Target: S-adenosylmethionine decarboxylase proenzyme

Target sequence: MPIQNFRGNEMKHVLFTLYDCDEYLLDDEQFIRIILGEATKKMGATHLNTVTHKFEPQGVTAVTLLAESHMSIHTWPEKKMAVCDVFTCGISNPKRGAVHLGRKLKARDFTATVMDRSPARIEFQV

Starting binder: GRYLEYRYSVDVRIDNEEDFYEAMDFAAEVMDIVSNRDGEISLRRLEDGIYRFTYRREVEEEDLDEDDEELEERVAEVFERIKRAFQ

Modelled complex:
Amino acid sequence: MPIQNFRGNEMKHVLFTLYDCDEYLLDDEQFIRIILGEATKKMGATHLNTVTHKFEPQGVTAVTLLAESHMSIHTWPEKKMAVCDVFTCGISNPKRGAVHLGRKLKARDFTATVMDRSPARIEFQV
Amino acid sequence: GRYLEYRYSVDVRIDNEEDFYEAMDFAAEVMDIVSNRDGEISLRRLEDGIYRFTYRREVEEEDLDEDDEELEERVAEVFERIKRAFQ
Repeated sequence: MPIQNFRGNEMKHVLFTLYDCDEYLLDDEQFIRIILGEATKKMGATHLNTVTHKFEPQGVTAVTLLAESHMSIHTWPEKKMAVCDVFTCGISNPKRGAVHLGRKLKARDFTATVMDRSPARIEFQV
Repeated sequence: GRYLEYRYSVDVRIDNEEDFYEAMDFAAEVMDIVSNRDGEISLRRLEDGIYRFTYRREVEEEDLDEDDEELEERVAEVFERIKRAFQ
């Protein structure tokens, strides 16, 4: 991983839940992979790899590795729901990825929590 | 310590997909404003065509700084724009 993304940059974590999504899109493993790739571009992040798993009878889990961080999504088509997180270090804008996923899954409700994960603790000197 | 809550809420009419996407763009704008704070943003459907846009953040009173007031004023301005956009 490039270390330069930590110099003076903030670490941001968006935790979001999408409600009343399209149940067929939520169960479409290939579609999930595609929209994660699109979200990566929207965030200005660099894609490394995406791993997906399709569950029986339904549901998709996917994790995208980014040069600076990751994205993940877990879907419950039977609940029309997806639980997602986007963590970035540096120049990426995780909120744009979150909005993109919500749009593509046709969510009609959502909640999102933005967390600042930047280093802020005082280090003890020896 | 004691907590203070910042909260803005507006109910809006969203009747089509394009307007819903515009509302999500406002949510992203709010998230950008509060990007170095913890906060919750939601767009909840109350009934057909009626949505509640909510922003909420708690902060310990001892952790308040001058930037918090300025950030919340910027969020309030976004909420005024939301009201006008979805009259």

Every structure and binding outcome described here is a computed prediction, not a measurement.

## Variant 1: M31W

Met31, in the binder's first helix, rests against target Lys95 and Val114. What happens with a bulkier tryptophan there?

Prediction: The swap is expected to hurt, and the starting design remains the running best. The binder cannot be placed reliably, so no new contacts explain the result.

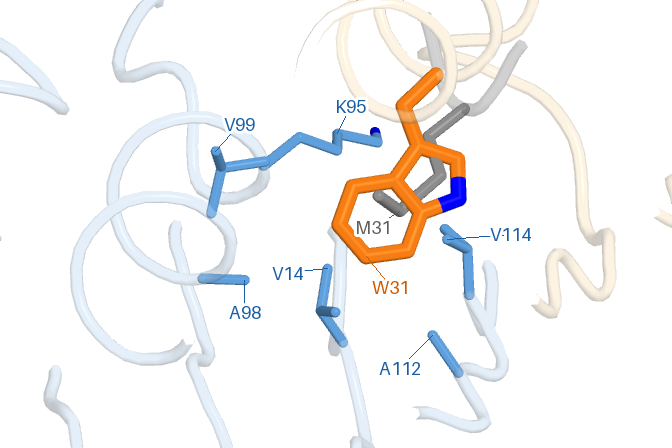
M31W near target Val14, Lys95 and Val114, with the old side chain gray, the new one orange and target residues blue. Here and below, any dashes link polar atoms that lie close in one sampled model; the text goes by what most predictions agree on, which may be fewer bonds.

## Variant 2: F20H+D32V

In the same helix, Phe20 lies against target Ala107 and Arg108, while Asp32 hydrogen-bonds to target Asn93 and forms a salt bridge with Lys95. How do histidine and valine compare?

Prediction: Computed binding stays about level, and neither swap is kept. The binder's placement is uncertain, so this is weak evidence that the old contacts are dispensable.

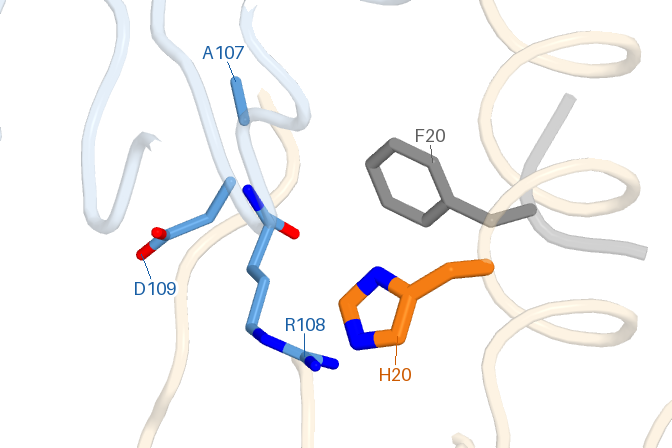
F20H beside target Ala107, Arg108 and Asp109.

## Variant 3: E17I+E40K

Glu17, in the first helix, grazes target Lys106. Glu40, in the binder's second strand, brushes target Thr111, Ala112 and Thr113. Does replacing both acids matter?

Prediction: The modelled interaction is essentially unchanged, and the running best stands. Ile17 only skims target Arg108, and Lys40 skims Ala112 and Thr113, so marginal contacts seem to have been traded for others just as faint.

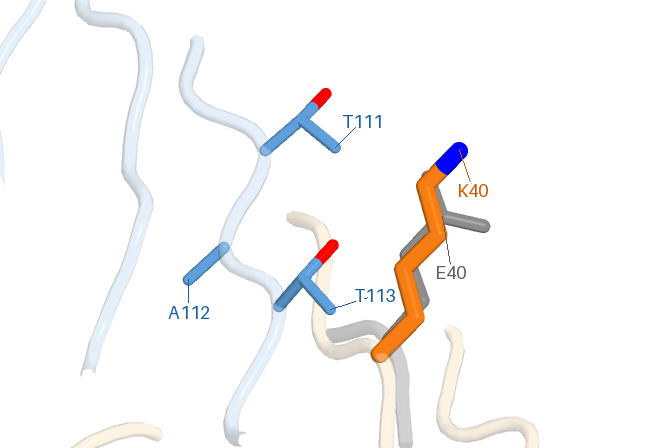
E40K beside target Thr111, Ala112 and Thr113.

## Variant 4: E40T+I41V

Next to the lightly engaged Glu40, binder Ile41 makes a backbone hydrogen bond with target Ala112. What do smaller, strand-friendly side chains do here?

Prediction: The variant is predicted to bind about as well and is set aside. Thr40 hydrogen-bonds to target Thr113, and binder Met31 gains contact with Ala112, without a net benefit. Val41 keeps the backbone bond, which needs no particular side chain.

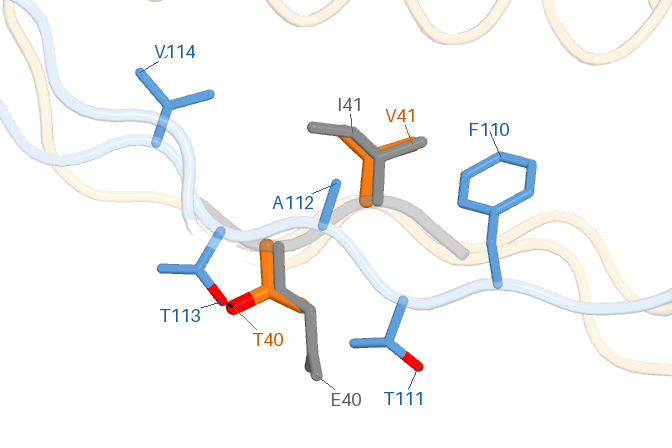
E40T+I41V along target Phe110 to Val114.

## Variant 5: G39F

Gly39, in the binder's second strand, pairs with target Val114 through the backbone alone. Is there a place for an aromatic ring?

Prediction: Computed binding goes up sharply, and G39F becomes the running best. Phe39 keeps the backbone bond and lays its ring against Val114, probably burying greasy surface that glycine left uncovered. It may also steady the strand.

Elsewhere, binder Glu40 settles against target Thr113 and binder Tyr51 against Asp109. Binder Met24 loses touch with target Phe110, and binder Arg45 is no longer close to the like-charged target Arg108.

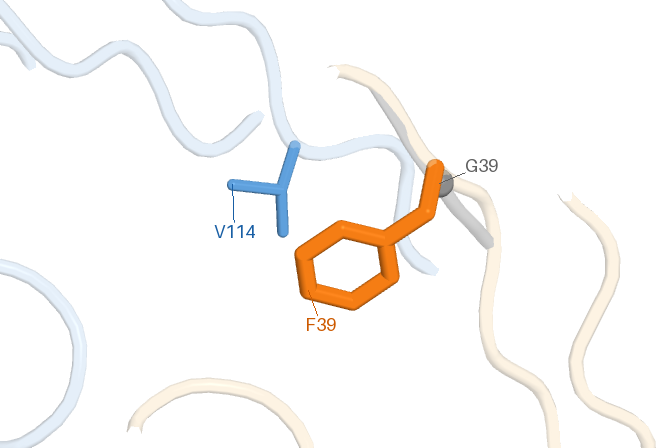
G39F beside target Val114.

## Variant 6: F20D+I41W

Binder Phe20 leans on target Arg108, and binder Ile41 pairs with the backbone of Ala112. What if the first becomes acidic and the second much larger?

Prediction: The pair is predicted to destabilize the complex severely and is dropped. No dependable binding position emerges. Losing the ring at 20 or crowding the strand at 41 could each be responsible.

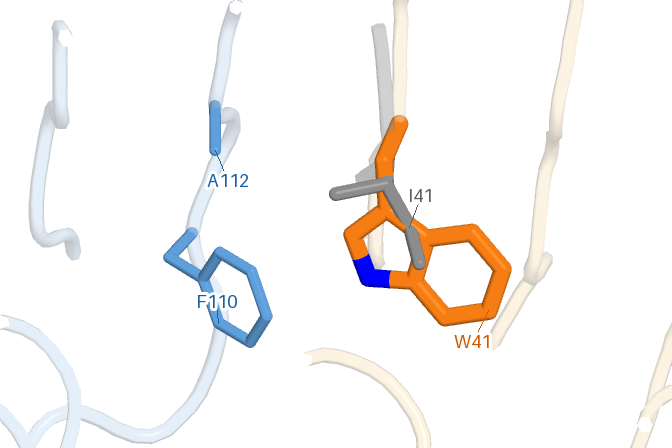
I41W near target Phe110 and Ala112.

## Variant 7: E17I+R44K

Binder Glu17 grazes target Lys106. Arg44, in the second strand, lies against target Tyr19 and Thr111 and forms a salt bridge with Asp109. How does isoleucine at 17 fare alongside lysine at 44?

Prediction: The modelled interaction gets much weaker, so the running best holds. The binder's position is too uncertain to read contacts from. E17I was tolerated in variant 3, which points toward R44K, although the background and partner swap differ.

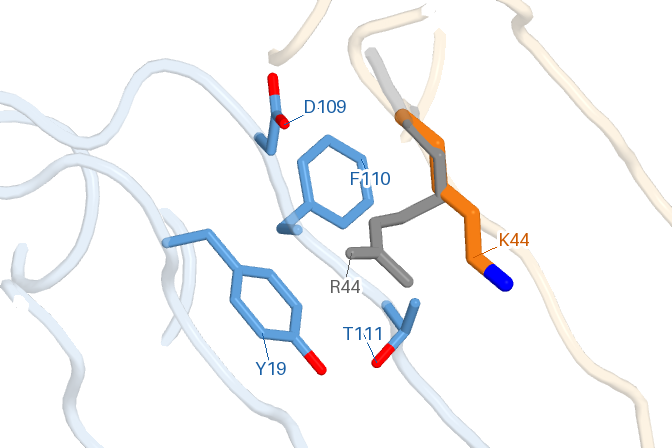
R44K near target Tyr19, Asp109 and Thr111.

## Variant 8: E60P

Glu60, in the binder's third strand, has no lasting contact with the target. Does a rigid proline make a difference?

Prediction: The swap is expected neither to help nor to hurt, and it is not kept. Pro60 also stays clear of the target, which probably explains the indifference.

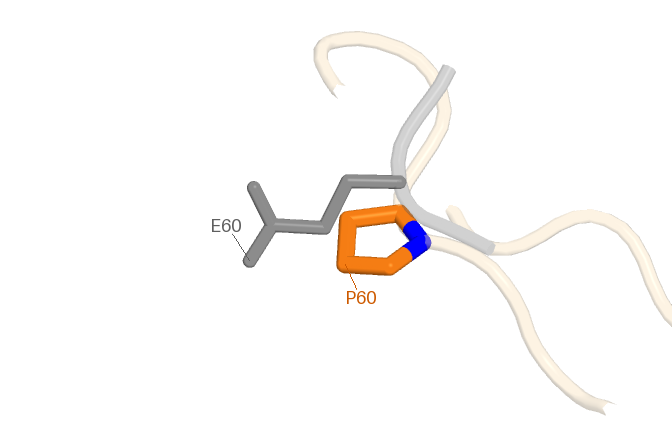
E60P, with no target residue near enough to draw.

## Variant 9: R44K

Binder Arg44 touches target Tyr19, Thr111 and Asp109. With nothing else changed, can lysine do the same job?

Prediction: Computed binding goes down, and arginine stays. Lys44 still meets Thr111 but loses Tyr19 and the Asp109 salt bridge. Binder Arg45 also loses its bridge to target Asp20, and binder Met24 its contact with Gly102. Positive charge alone seems insufficient: arginine's broad, flat tip can probably serve a ring and a carboxylate together.

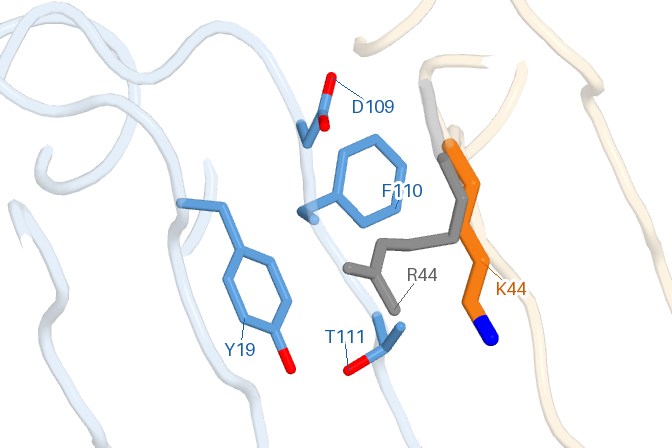
R44K with target Tyr19, Asp109, Phe110 and Thr111.

## Variant 10: Y21F

Tyr21, in the binder's first helix, rests on target Arg103. Does its hydroxyl matter?

Prediction: Computed binding hardly moves, and the running best keeps tyrosine. Phe21 rests on Arg103 too, suggesting that the ring supplies the contact.

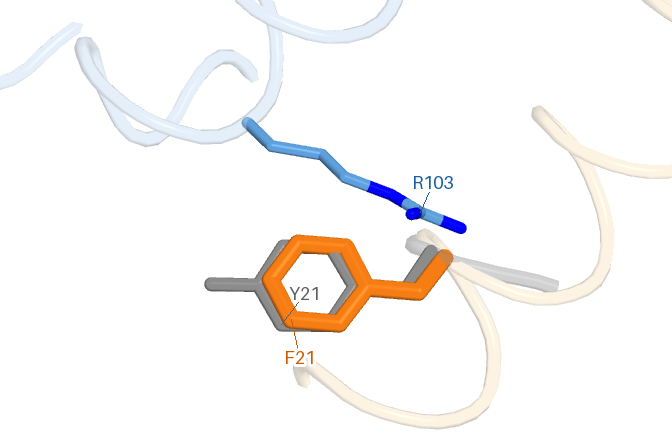
Y21F beside target Arg103.

## Variant 11: M31W+S35E

Binder Met31 contacts target Lys95 and Val114, while Ser35, in the loop after the helix, brushes target Lys12. What do tryptophan and glutamate do together, with Phe39 present?

Prediction: The pair is predicted to stabilize the complex and joins the running best. Trp31 keeps methionine's partners and reaches target Val14, while Glu35 forms a salt bridge with target Arg7. Binder Met24 shifts from target Val99 and Gly102 to Phe110, and binder Asp32 sits less snugly against Lys95.

M31W alone was expected to hurt in variant 1. Tryptophan may therefore need Phe39, which shares Val114 with it, or Glu35; neither new swap can take sole credit.

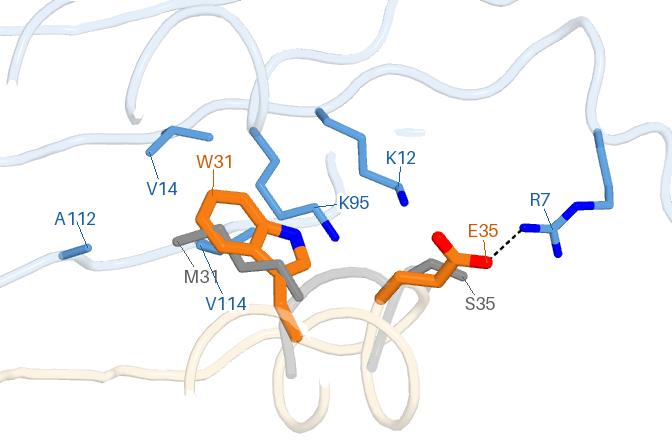
M31W+S35E near target Arg7, Lys12, Val14, Lys95 and Val114.

## Variant 12: W31R+D32Q

Binder Trp31 covers target Val14, Lys95 and Val114, and binder Asp32 pairs its charge with Lys95. How do arginine and a neutral glutamine fare?

Prediction: The variant is predicted to bind far worse and is discarded. It has no trustworthy placement. Plausibly, a positive charge suits neither the valines nor Lys95, especially with the neighbouring acid gone.

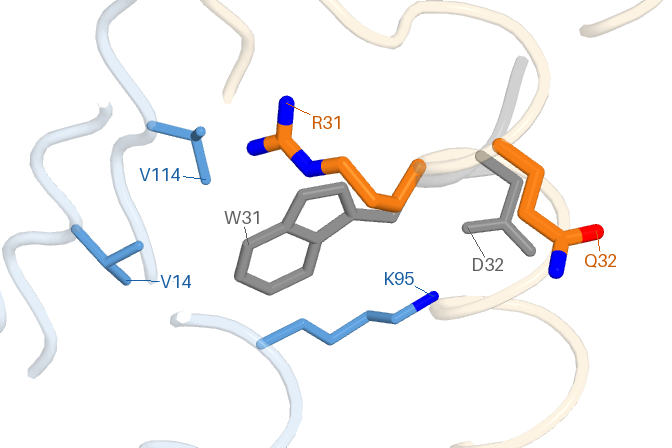
W31R+D32Q laid onto the earlier design's pose, near target Val14, Lys95 and Val114.

## Variant 13: E17D+D32Y

Binder Glu17 now skims target Arg108, and binder Asp32 bridges to Lys95. What comes of a shorter acid at 17 and a ring at 32?

Prediction: Computed binding falls steeply, leaving the running best in place. Asp17 gains a salt bridge with Arg108 and binder Asn36 a hydrogen bond to target Lys12, but Tyr32 hardly reaches Lys95. The lost bridge is a suspect, though D32V, paired with F20H, made little difference in the starting design.

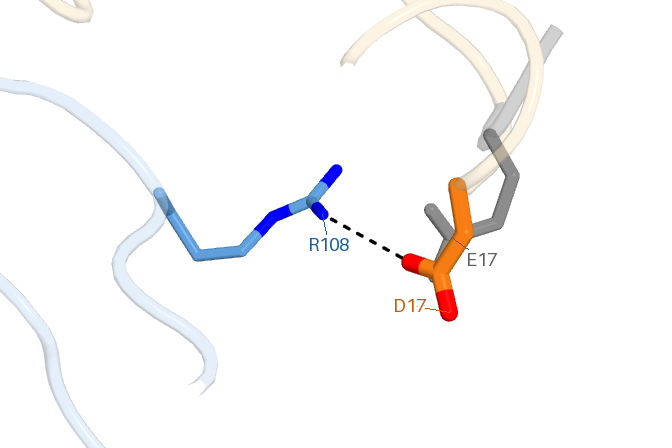
E17D beside target Arg108.

## Variant 14: N36G+D38N

In the binder's loop, Asn36 brushes target Arg7, Glu10, Lys12 and Asp116. Binder Asp38 touches target Met115 and hydrogen-bonds to the backbone of Asp116. What follows from trimming one and neutralizing the other?

Prediction: The modelled interaction gets stronger, and both swaps enter the running best. Gly36 makes no steady contact, and Asn38 keeps the backbone bond without leaning on Met115. These contacts do not explain the gain. Glycine may ease the turn, or asparagine may relieve repulsion from Asp116.

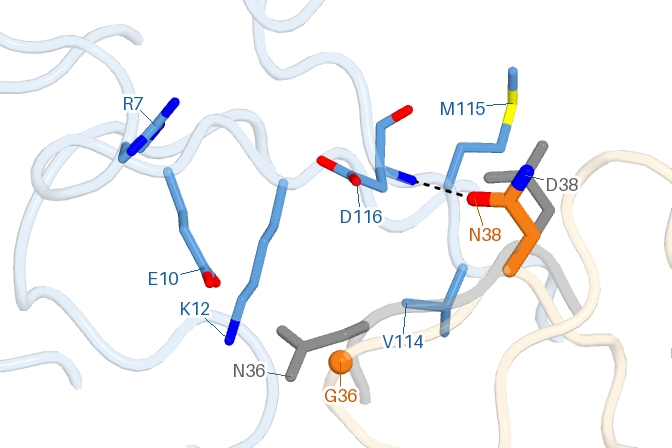
N36G+D38N near target Arg7, Glu10, Lys12, Met115 and Asp116.

## Variant 15: N38R

Binder Asn38 hydrogen-bonds to the backbone of target Asp116. How does a long, positive side chain compare?

Prediction: The swap is expected to hurt badly, so asparagine stays. Arg38 lies against target Met115 and loses the hydrogen bond, while binder Glu17 loses a salt bridge it had been making with Arg108. Binder Phe20, Ala28 and Trp31 gain contact with target Ala107, Lys95 and Pro94, respectively, without compensating. Position 38 seems to need a short polar group, as aspartate and asparagine both provide.

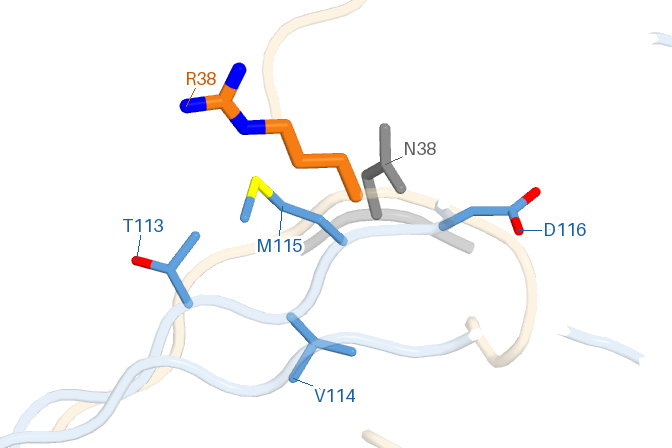
N38R along target Thr113 to Asp116.

## Variant 16: W31M+D68E

Binder Trp31 spans target Val14, Lys95 and Val114, whereas Asp68, in the binder's second helix, has no steady target partner. What if methionine returns and the acid lengthens?

Prediction: Computed binding drops a long way, and neither swap is kept. Met31 retains only Lys95, and binder Glu17 loses Arg108. Binder Phe20, Met24 and Asp25 regain target Ala107, Val99 and Arg103, respectively. Since Glu68 stays away from the target, uncovering the valines is the likelier cause in this background.

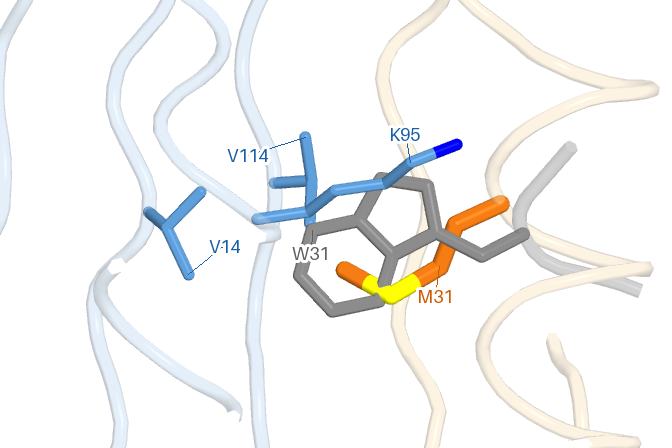
W31M near target Val14, Lys95 and Val114.

## Variant 17: E35L+F39H

Binder Glu35 now only grazes target Lys12, and binder Phe39 meets Val114 with both backbone and ring. What do leucine and histidine bring?

Prediction: The pair is predicted to destabilize the complex greatly, and the running best stands. Leu35 rests on Lys12, His39 keeps both kinds of contact with Val114, and binder Met24 gains target Val99. The contacts leave the drop unexplained. A polar ring may suit valine poorly, or the acid at 35 may matter near the target's basic residues.

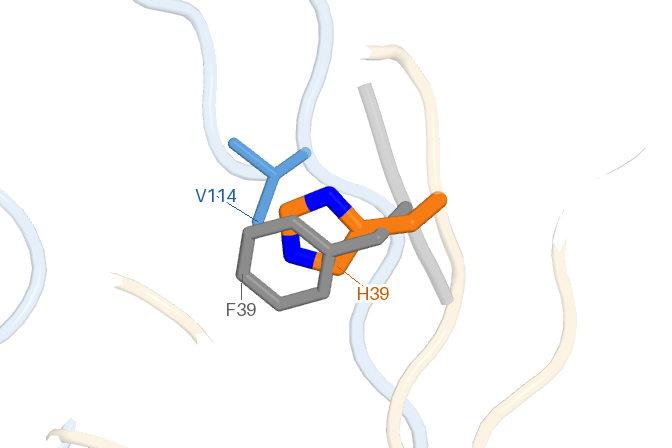
F39H beside target Val114.

## What this target wants

The best design overall is variant 14, carrying M31W+S35E+N36G+D38N+G39F. It is predicted to bind far better than the start, with a confidently modelled interface.

Final binder: GRYLEYRYSVDVRIDNEEDFYEAMDFAAEVWDIVEGRNFEISLRRLEDGIYRFTYRREVEEEDLDEDDEELEERVAEVFERIKRAFQ

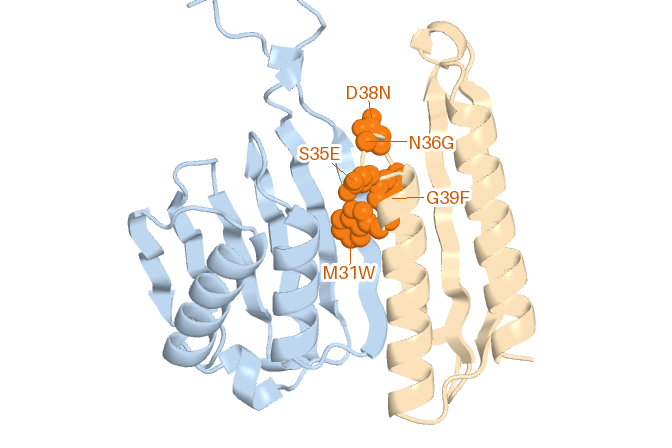
The final complex, with the target pale blue, the binder pale orange and side chains that differ from the start as orange spheres.

The predictions favor a binder strand that pairs with the target's, joining the backbones of binder positions 39, 41 and 43 to target Val114, Ala112 and Phe110. The clearest preference is for phenylalanine at 39, over Val114. With Phe39 and Glu35 present, tryptophan at 31 extends that hydrophobic cover to Val14. Along the binder's helix, Phe20 and an aromatic ring at 21 rest on target Arg108 and Arg103, and Met24 meets Phe110.

Around this core, the predictions favor arginine at binder position 44 for target Tyr19 and Asp109, and a short hydrogen-bonding side chain at 38 for the Asp116 backbone. Less certainly, they favor acids at 32, facing target Lys95, and at 35, plus glycine at 36. Binder positions 40 and 60 appear tolerant.

The predictions argue against lysine at 44 and arginine at 38. Arginine at 31, tyrosine at 32, histidine at 39 and tryptophan at 41 also look risky, though each was tried only alongside another swap.